# A nanobody against a Caulobacter phosphopantetheine-binding protein

The starting design was a nanobody (VHH) set against a largely helical patch of a phosphopantetheine-binding protein from a Caulobacter species. All structures and binding effects here were computed, and only experiments could confirm them. Numbering is sequential along each chain, with no antibody scheme applied.

Target: MSAQAMVKQDGGQDSVRRVLALVDAMLARKQRPAAAPDGDLREAGLSSLDTVNLMLAVEGEFDLFLPQDEMTPENFRSAEAIARLVERVA

Starting nanobody: QVQLVESGGGLVQPRGSLRLSCAASGFTLDSFLVSWYRQAPGKEREMVSTITTGIGYTNYSDSVKGRFTISRDNAKNTVYLHMNSLKPEDTAVYYCNARSLGFNPWGQGTQVTVSS

Folding the sequences together gives this model.
Amino acid sequence: MSAQAMVKQDGGQDSVRRVLALVDAMLARKQRPAAAPDGDLREAGLSSLDTVNLMLAVEGEFDLFLPQDEMTPENFRSAEAIARLVERVA
Amino acid sequence: QVQLVESGGGLVQPRGSLRLSCAASGFTLDSFLVSWYRQAPGKEREMVSTITTGIGYTNYSDSVKGRFTISRDNAKNTVYLHMNSLKPEDTAVYYCNARSLGFNPWGQGTQVTVSS
Repeated sequence: MSAQAMVKQDGGQDSVRRVLALVDAMLARKQRPAAAPDGDLREAGLSSLDTVNLMLAVEGEFDLFLPQDEMTPENFRSAEAIARLVERVA
Repeated sequence: QVQLVESGGGLVQPRGSLRLSCAASGFTLDSFLVSWYRQAPGKEREMVSTITTGIGYTNYSDSVKGRFTISRDNAKNTVYLHMNSLKPEDTAVYYCNARSLGFNPWGQGTQVTVSS
């Protein structure tokens, strides 16, 4: 089964894949396994500083500015949650 | 005082190269999204390239992929845009922006002109 076949269509398949690429690059630098699309990113090993860097990378990847009041723990809990935020803001 | 200062623009022939610099003063580019934008006369400003200075993630617009490279030198508090294979359509004012939570300074712009 390919990795793409495991990605749910919530929040758009392309958006989730693009967010996962950012997340997994950060996890790889910390020598941690790839995240599931719905996996809790703090439990996967992302620190508070990692979350700030992820927010910035998401803004860069999607060429958008995330409103500060949308940068919440709930919206950044998983790659799928981030993708839903991106599609809602876009 | 807080500033971003672009430099390195100028007049260049087609297929030529330039390196733009965006130097920060008054603050450290530690965890910022630094972006180059450009605006040609009569056109909307468009994103050219971005880099996250904390982790080095980069992105490029389709129009510059393969020709431009963004890089950072955190020791010099500077982000660079290496522009190769320049075309007349690259003619624009290039602006540097640095963004972090609640802080979003812009540079003044530097003119790049590619002769047609």

The binder's L33 (CDR1) and T52 (CDR2) met the target's helix around L56, while CDR2 residues I55, Y57 and N59 spread from the target's M26 to its E61. Framework M47 rested on the target's D63, and CDR3 reached the target's E59, F65 and M71. Each mutant was compared with the parent, meaning the best design so far.

## CDR1 and the tip of CDR2

In predicted binding, the S31N mutant was improved. The CDR1 serine had only grazed the target's L49, N53 and L56, whereas asparagine hydrogen-bonded to N53, probably thanks to its longer reach. This mutant became the parent.

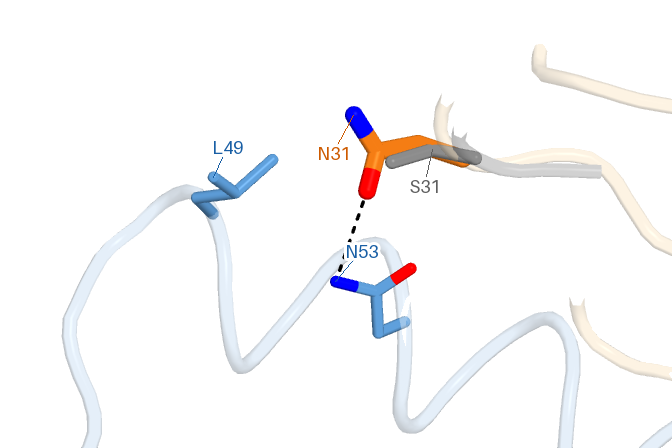
S31N beside the target's L49 and N53, with the old side chain gray, the new one orange and target residues blue. Each close-up shows one of several predicted models, with close polar atoms joined by dashes; the discussion ignores those that don't recur across predictions.

Predicted binding after F32L deteriorated, and the mutant could not be docked reliably. The phenylalanine had scarcely met the target's L56, so contacts do not explain the loss; the ring may have supported CDR1 itself.

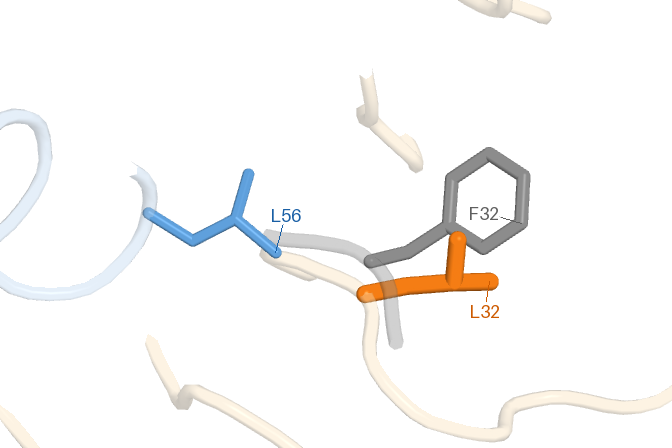
F32L near the target's L56.

Next came G54S in CDR2, which left modelled binding about the same. Glycine had brushed the target's N53, and serine brushed R29 as well without forming a hydrogen bond. The parent kept its glycine.

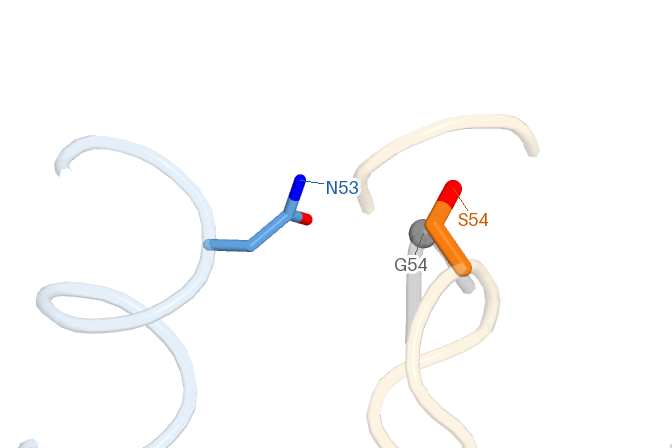
G54S beside the target's N53.

With L33I engineered in, the nanobody was predicted to be a far looser partner. Leucine had packed against the target's L56, E59 and G60, but the mutant had no dependable binding mode. Isoleucine is equally large yet branches nearer the backbone, which may have spoiled the fit.

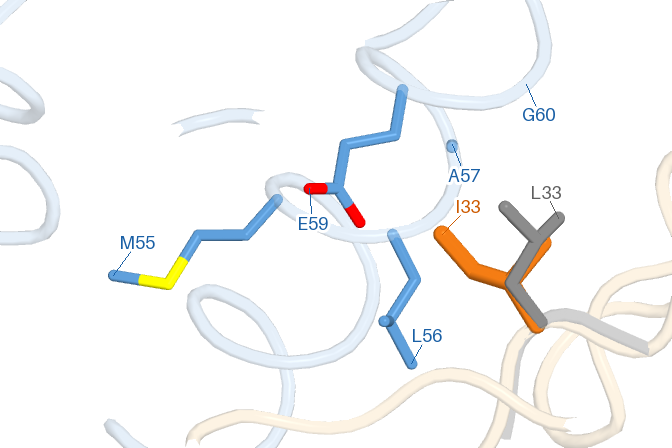
L33I laid onto the parent's pose, with the target's M55, L56, A57, E59 and G60.

## CDR3 and the base of CDR2

Computed binding under R99H was severely impaired. This CDR3 arginine had formed a salt bridge with the target's E59, hydrogen-bonded to the L66 backbone and packed on F65. Histidine, shorter and mostly neutral, probably could not replace these contacts, and no credible complex emerged.

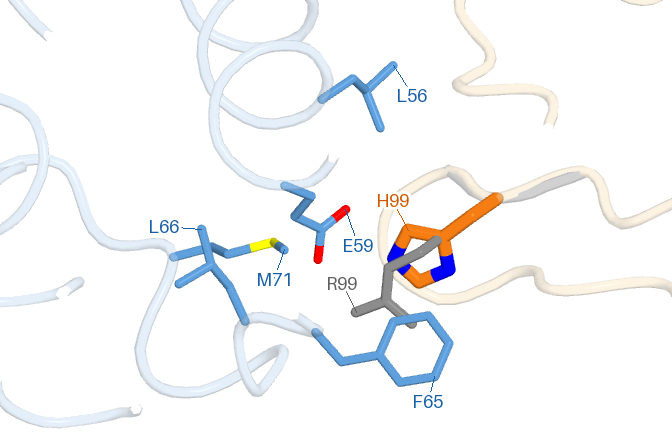
R99H laid onto the parent's pose, with the target's L56, E59, F65, L66 and M71.

Of the parent and the T50I/S100H mutant, the better predicted binder was the mutant. Position 50 in CDR2 stayed in slight contact with the target's G60, and H100 in CDR3 grazed the target's V52 in addition to L56. The binder's N31 now packed on the target's N53, while its N59 lost a hydrogen bond to the target's G60 backbone. These small shifts did not single out either substitution, and both were carried forward.

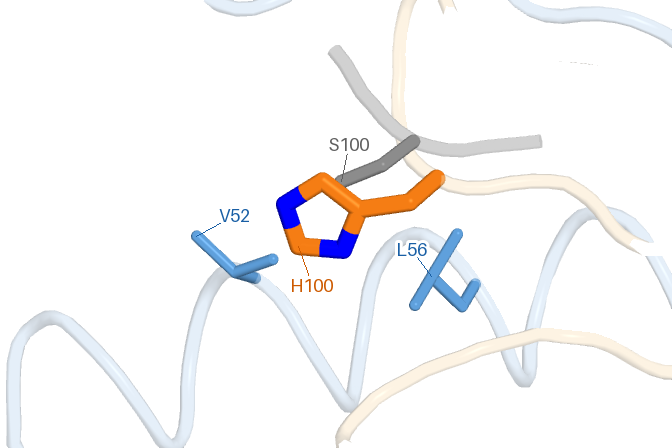
S100H beside the target's V52 and L56.

The L101G mutant was predicted to be heavily impaired, and its placement was uncertain. In this parent the leucine only skimmed the target's L56, F65, Q68 and M71, too little to account for the drop. Glycine may have made CDR3 too flexible.

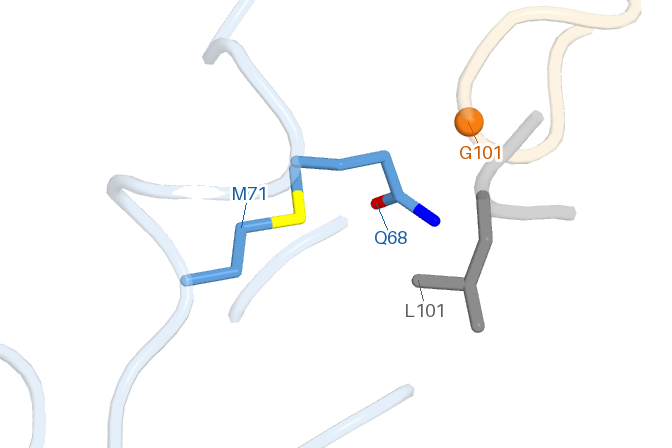
L101G near the target's Q68 and M71.

Modelled binding after I50N improved greatly. Where isoleucine had hardly reached the target's G60, asparagine packed on it and hydrogen-bonded to its backbone. Glycine leaves the main chain accessible, which plausibly suited a small amide. The binder's N59 also regained its bond to that backbone, and its M47 packed on the target's D63 again. The parent was now S31N/T50N/S100H.

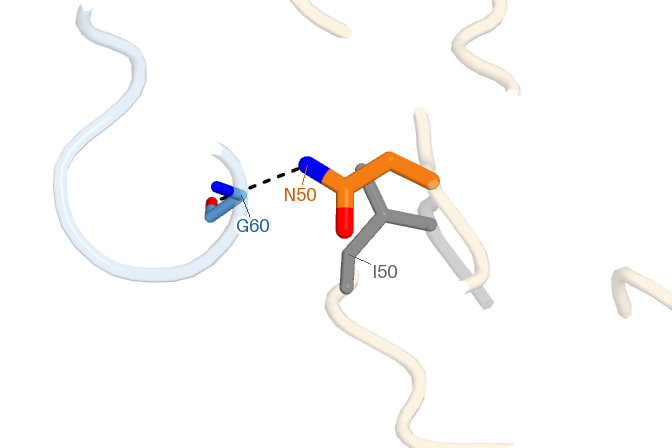
I50N beside the target's G60.

R99D sharply diminished predicted binding and left no trustworthy pose. In this parent, arginine hydrogen-bonded to the target's L64 backbone and packed on F65. Aspartate was probably too short for either contact, and would have put a negative charge near the target's E59.

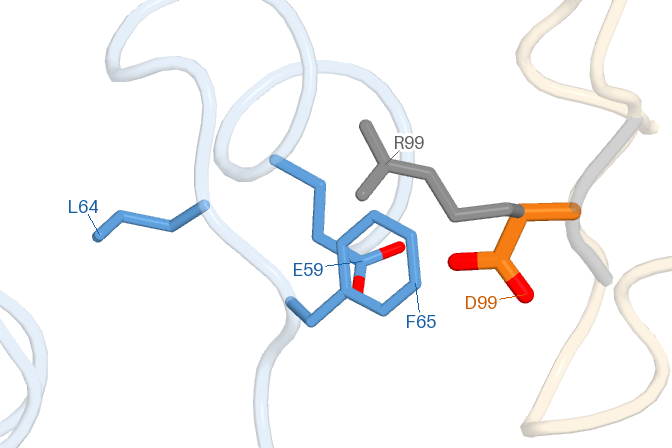
R99D laid onto the parent's pose, with the target's E59, L64 and F65.

## Packing along the target's helices and adjoining loop

Introducing I55W/R99L was expected to make a much looser partner, and the complex could not be modelled with confidence. The binder's I55 had packed on the target's M26 and N53, with a backbone hydrogen bond to R29. Tryptophan may have crowded that site, and leucine lacked arginine's side-chain donors, but the two effects could not be separated.

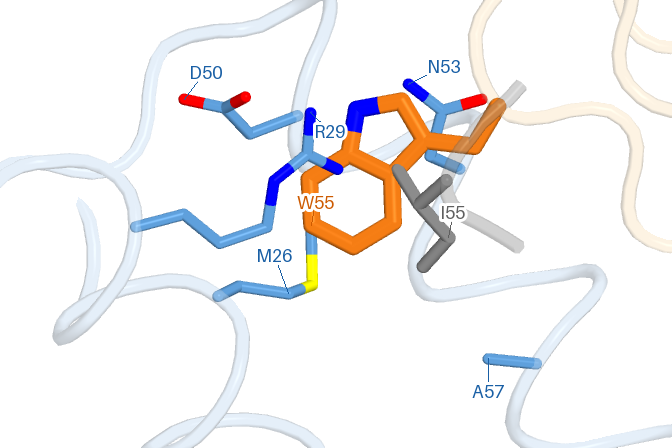
I55W with the target's M26, R29, D50, N53 and A57.

Predicted binding under L33V was badly impaired. The nanobody shifted, and valine packed on the target's V52 and M55 in place of L56, E59 and G60. The binder's N31 and N59 also lost their hydrogen bonds to the target's N53 and G60. As with isoleucine, early branching seemed a poor match here.

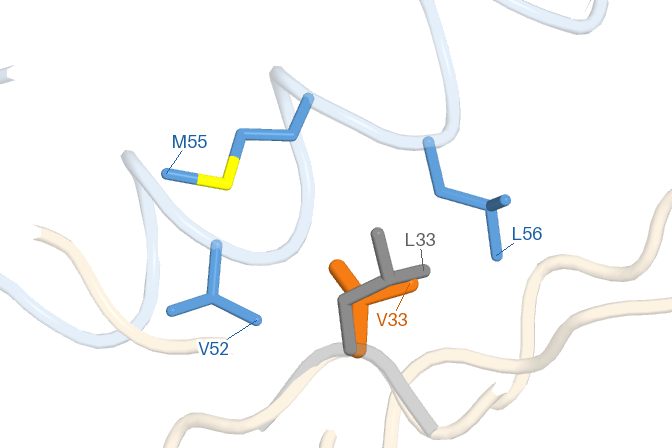
L33V with the parent laid onto the new pose, beside the target's V52, M55 and L56.

Between the parent and the N50T revertant, the predictions strongly favored the parent. Threonine made only glancing contact with the target's G60 and lacked the backbone hydrogen bond. Since both threonine and isoleucine trailed asparagine, the amide's reach and geometry probably mattered more than polarity alone.

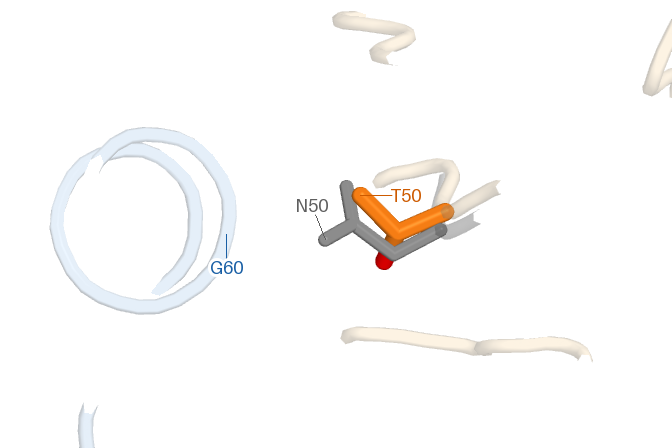
N50T beside the target's G60.

In computed binding, the T52I/R99Y mutant was greatly impaired. Like threonine, the binder's I52 packed on the target's L56 and A57. Tyrosine packed on the target's L56 and F65 but made no bond to the L64 backbone. The pose also moved, taking the binder's I55 off the target's M26. Either substitution could have been responsible.

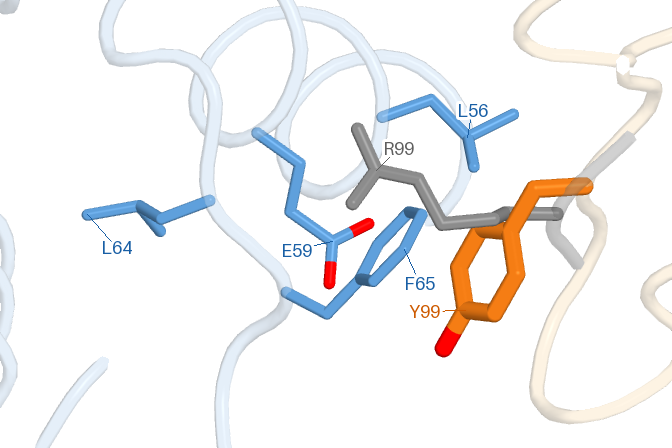
R99Y with the target's L56, E59, L64 and F65.

Predicted binding after T52N/G54M deteriorated steeply. The binder's N52 kept contact with the target's A57 but lost L56. The new methionine packed on the target's M26 and N53, while the binder's I55 lost N53 and its L101 gained the target's V52. Methionine may have competed with its neighbor, or asparagine may have suited the nonpolar surface poorly.

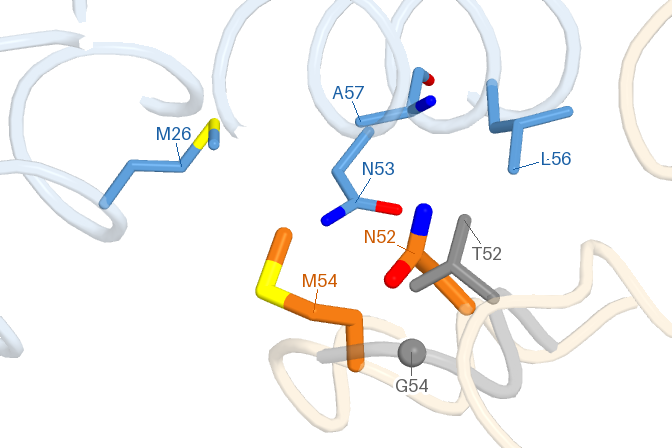
T52N/G54M with the target's M26, N53, L56 and A57.

R99F greatly diminished modelled binding, with no well-defined pose. Phenylalanine might have packed against the target's F65 but could not donate arginine's hydrogen bond to L64. Together with histidine and aspartate, this suggested a need for a long, flexible donor.

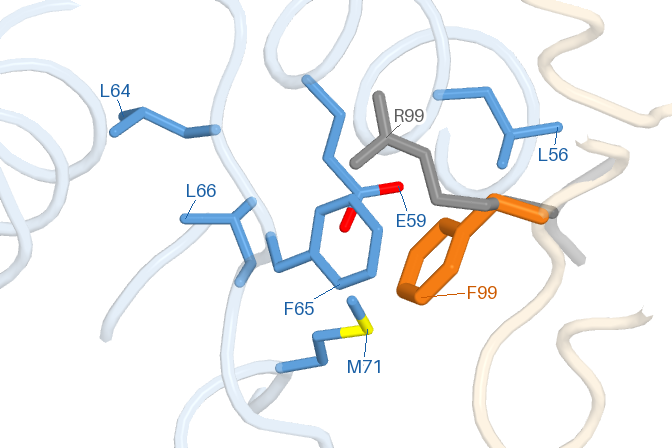
R99F laid onto the parent's pose, with the target's L56, E59, L64, F65, L66 and M71.

With I55A/N59F, the nanobody was predicted to be a far weaker partner and could not be placed reliably. Alanine presumably gave up packing on the target's M26 and N53, and phenylalanine could not supply the side-chain hydrogen bond to the target's G60 backbone. Neither substitution was tested alone.

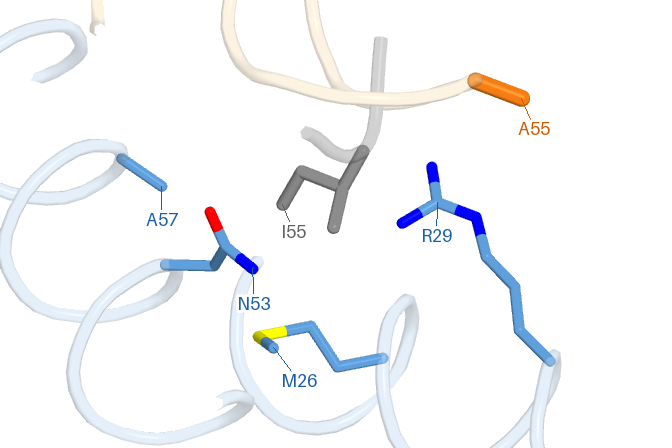
I55A laid onto the parent's pose, with the target's M26, R29, N53 and A57.

## What the target wants from a binder

The best design was S31N/T50N/S100H, with a confidently modelled interface and far better predicted binding than the start.

Final nanobody: QVQLVESGGGLVQPRGSLRLSCAASGFTLDNFLVSWYRQAPGKEREMVSNITTGIGYTNYSDSVKGRFTISRDNAKNTVYLHMNSLKPEDTAVYYCNARHLGFNPWGQGTQVTVSS

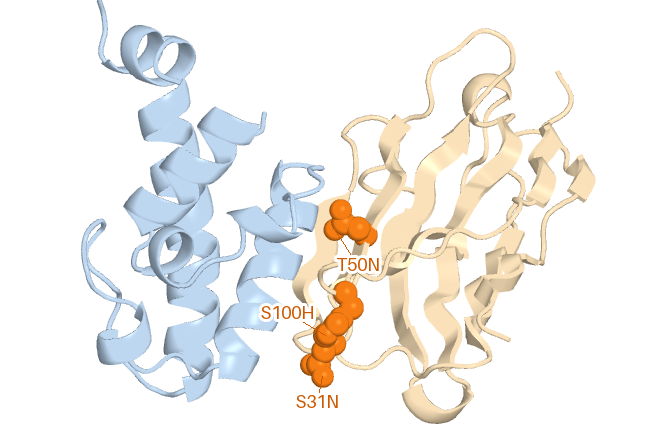
The whole final complex, with the target pale blue, the binder pale orange and side chains that differ from the start as orange spheres.

The predictions favored small amides around a nonpolar center: asparagine at binder position 31 for the target's N53, asparagine at 50 for the target's G60 backbone, and leucine at 33 against the target's L56. At binder position 99 they favored arginine, which reached the target's L64 backbone and F65.

The binder's T52 and I55 supplied further packing, and its N59 another bond to the target's G60, although these were changed only in pairs. The benefit of the binder's H100 was likewise never isolated. The binder's Y37 and Y57, never varied, hydrogen-bonded to the target's D63 and E61, respectively.

The predictions argued against β-branched residues at binder positions 33 and 50, and against short, acidic or aromatic replacements at 99. They also favored keeping the binder's F32 and L101, whose replacement by smaller residues was costly despite their slight contact with the target.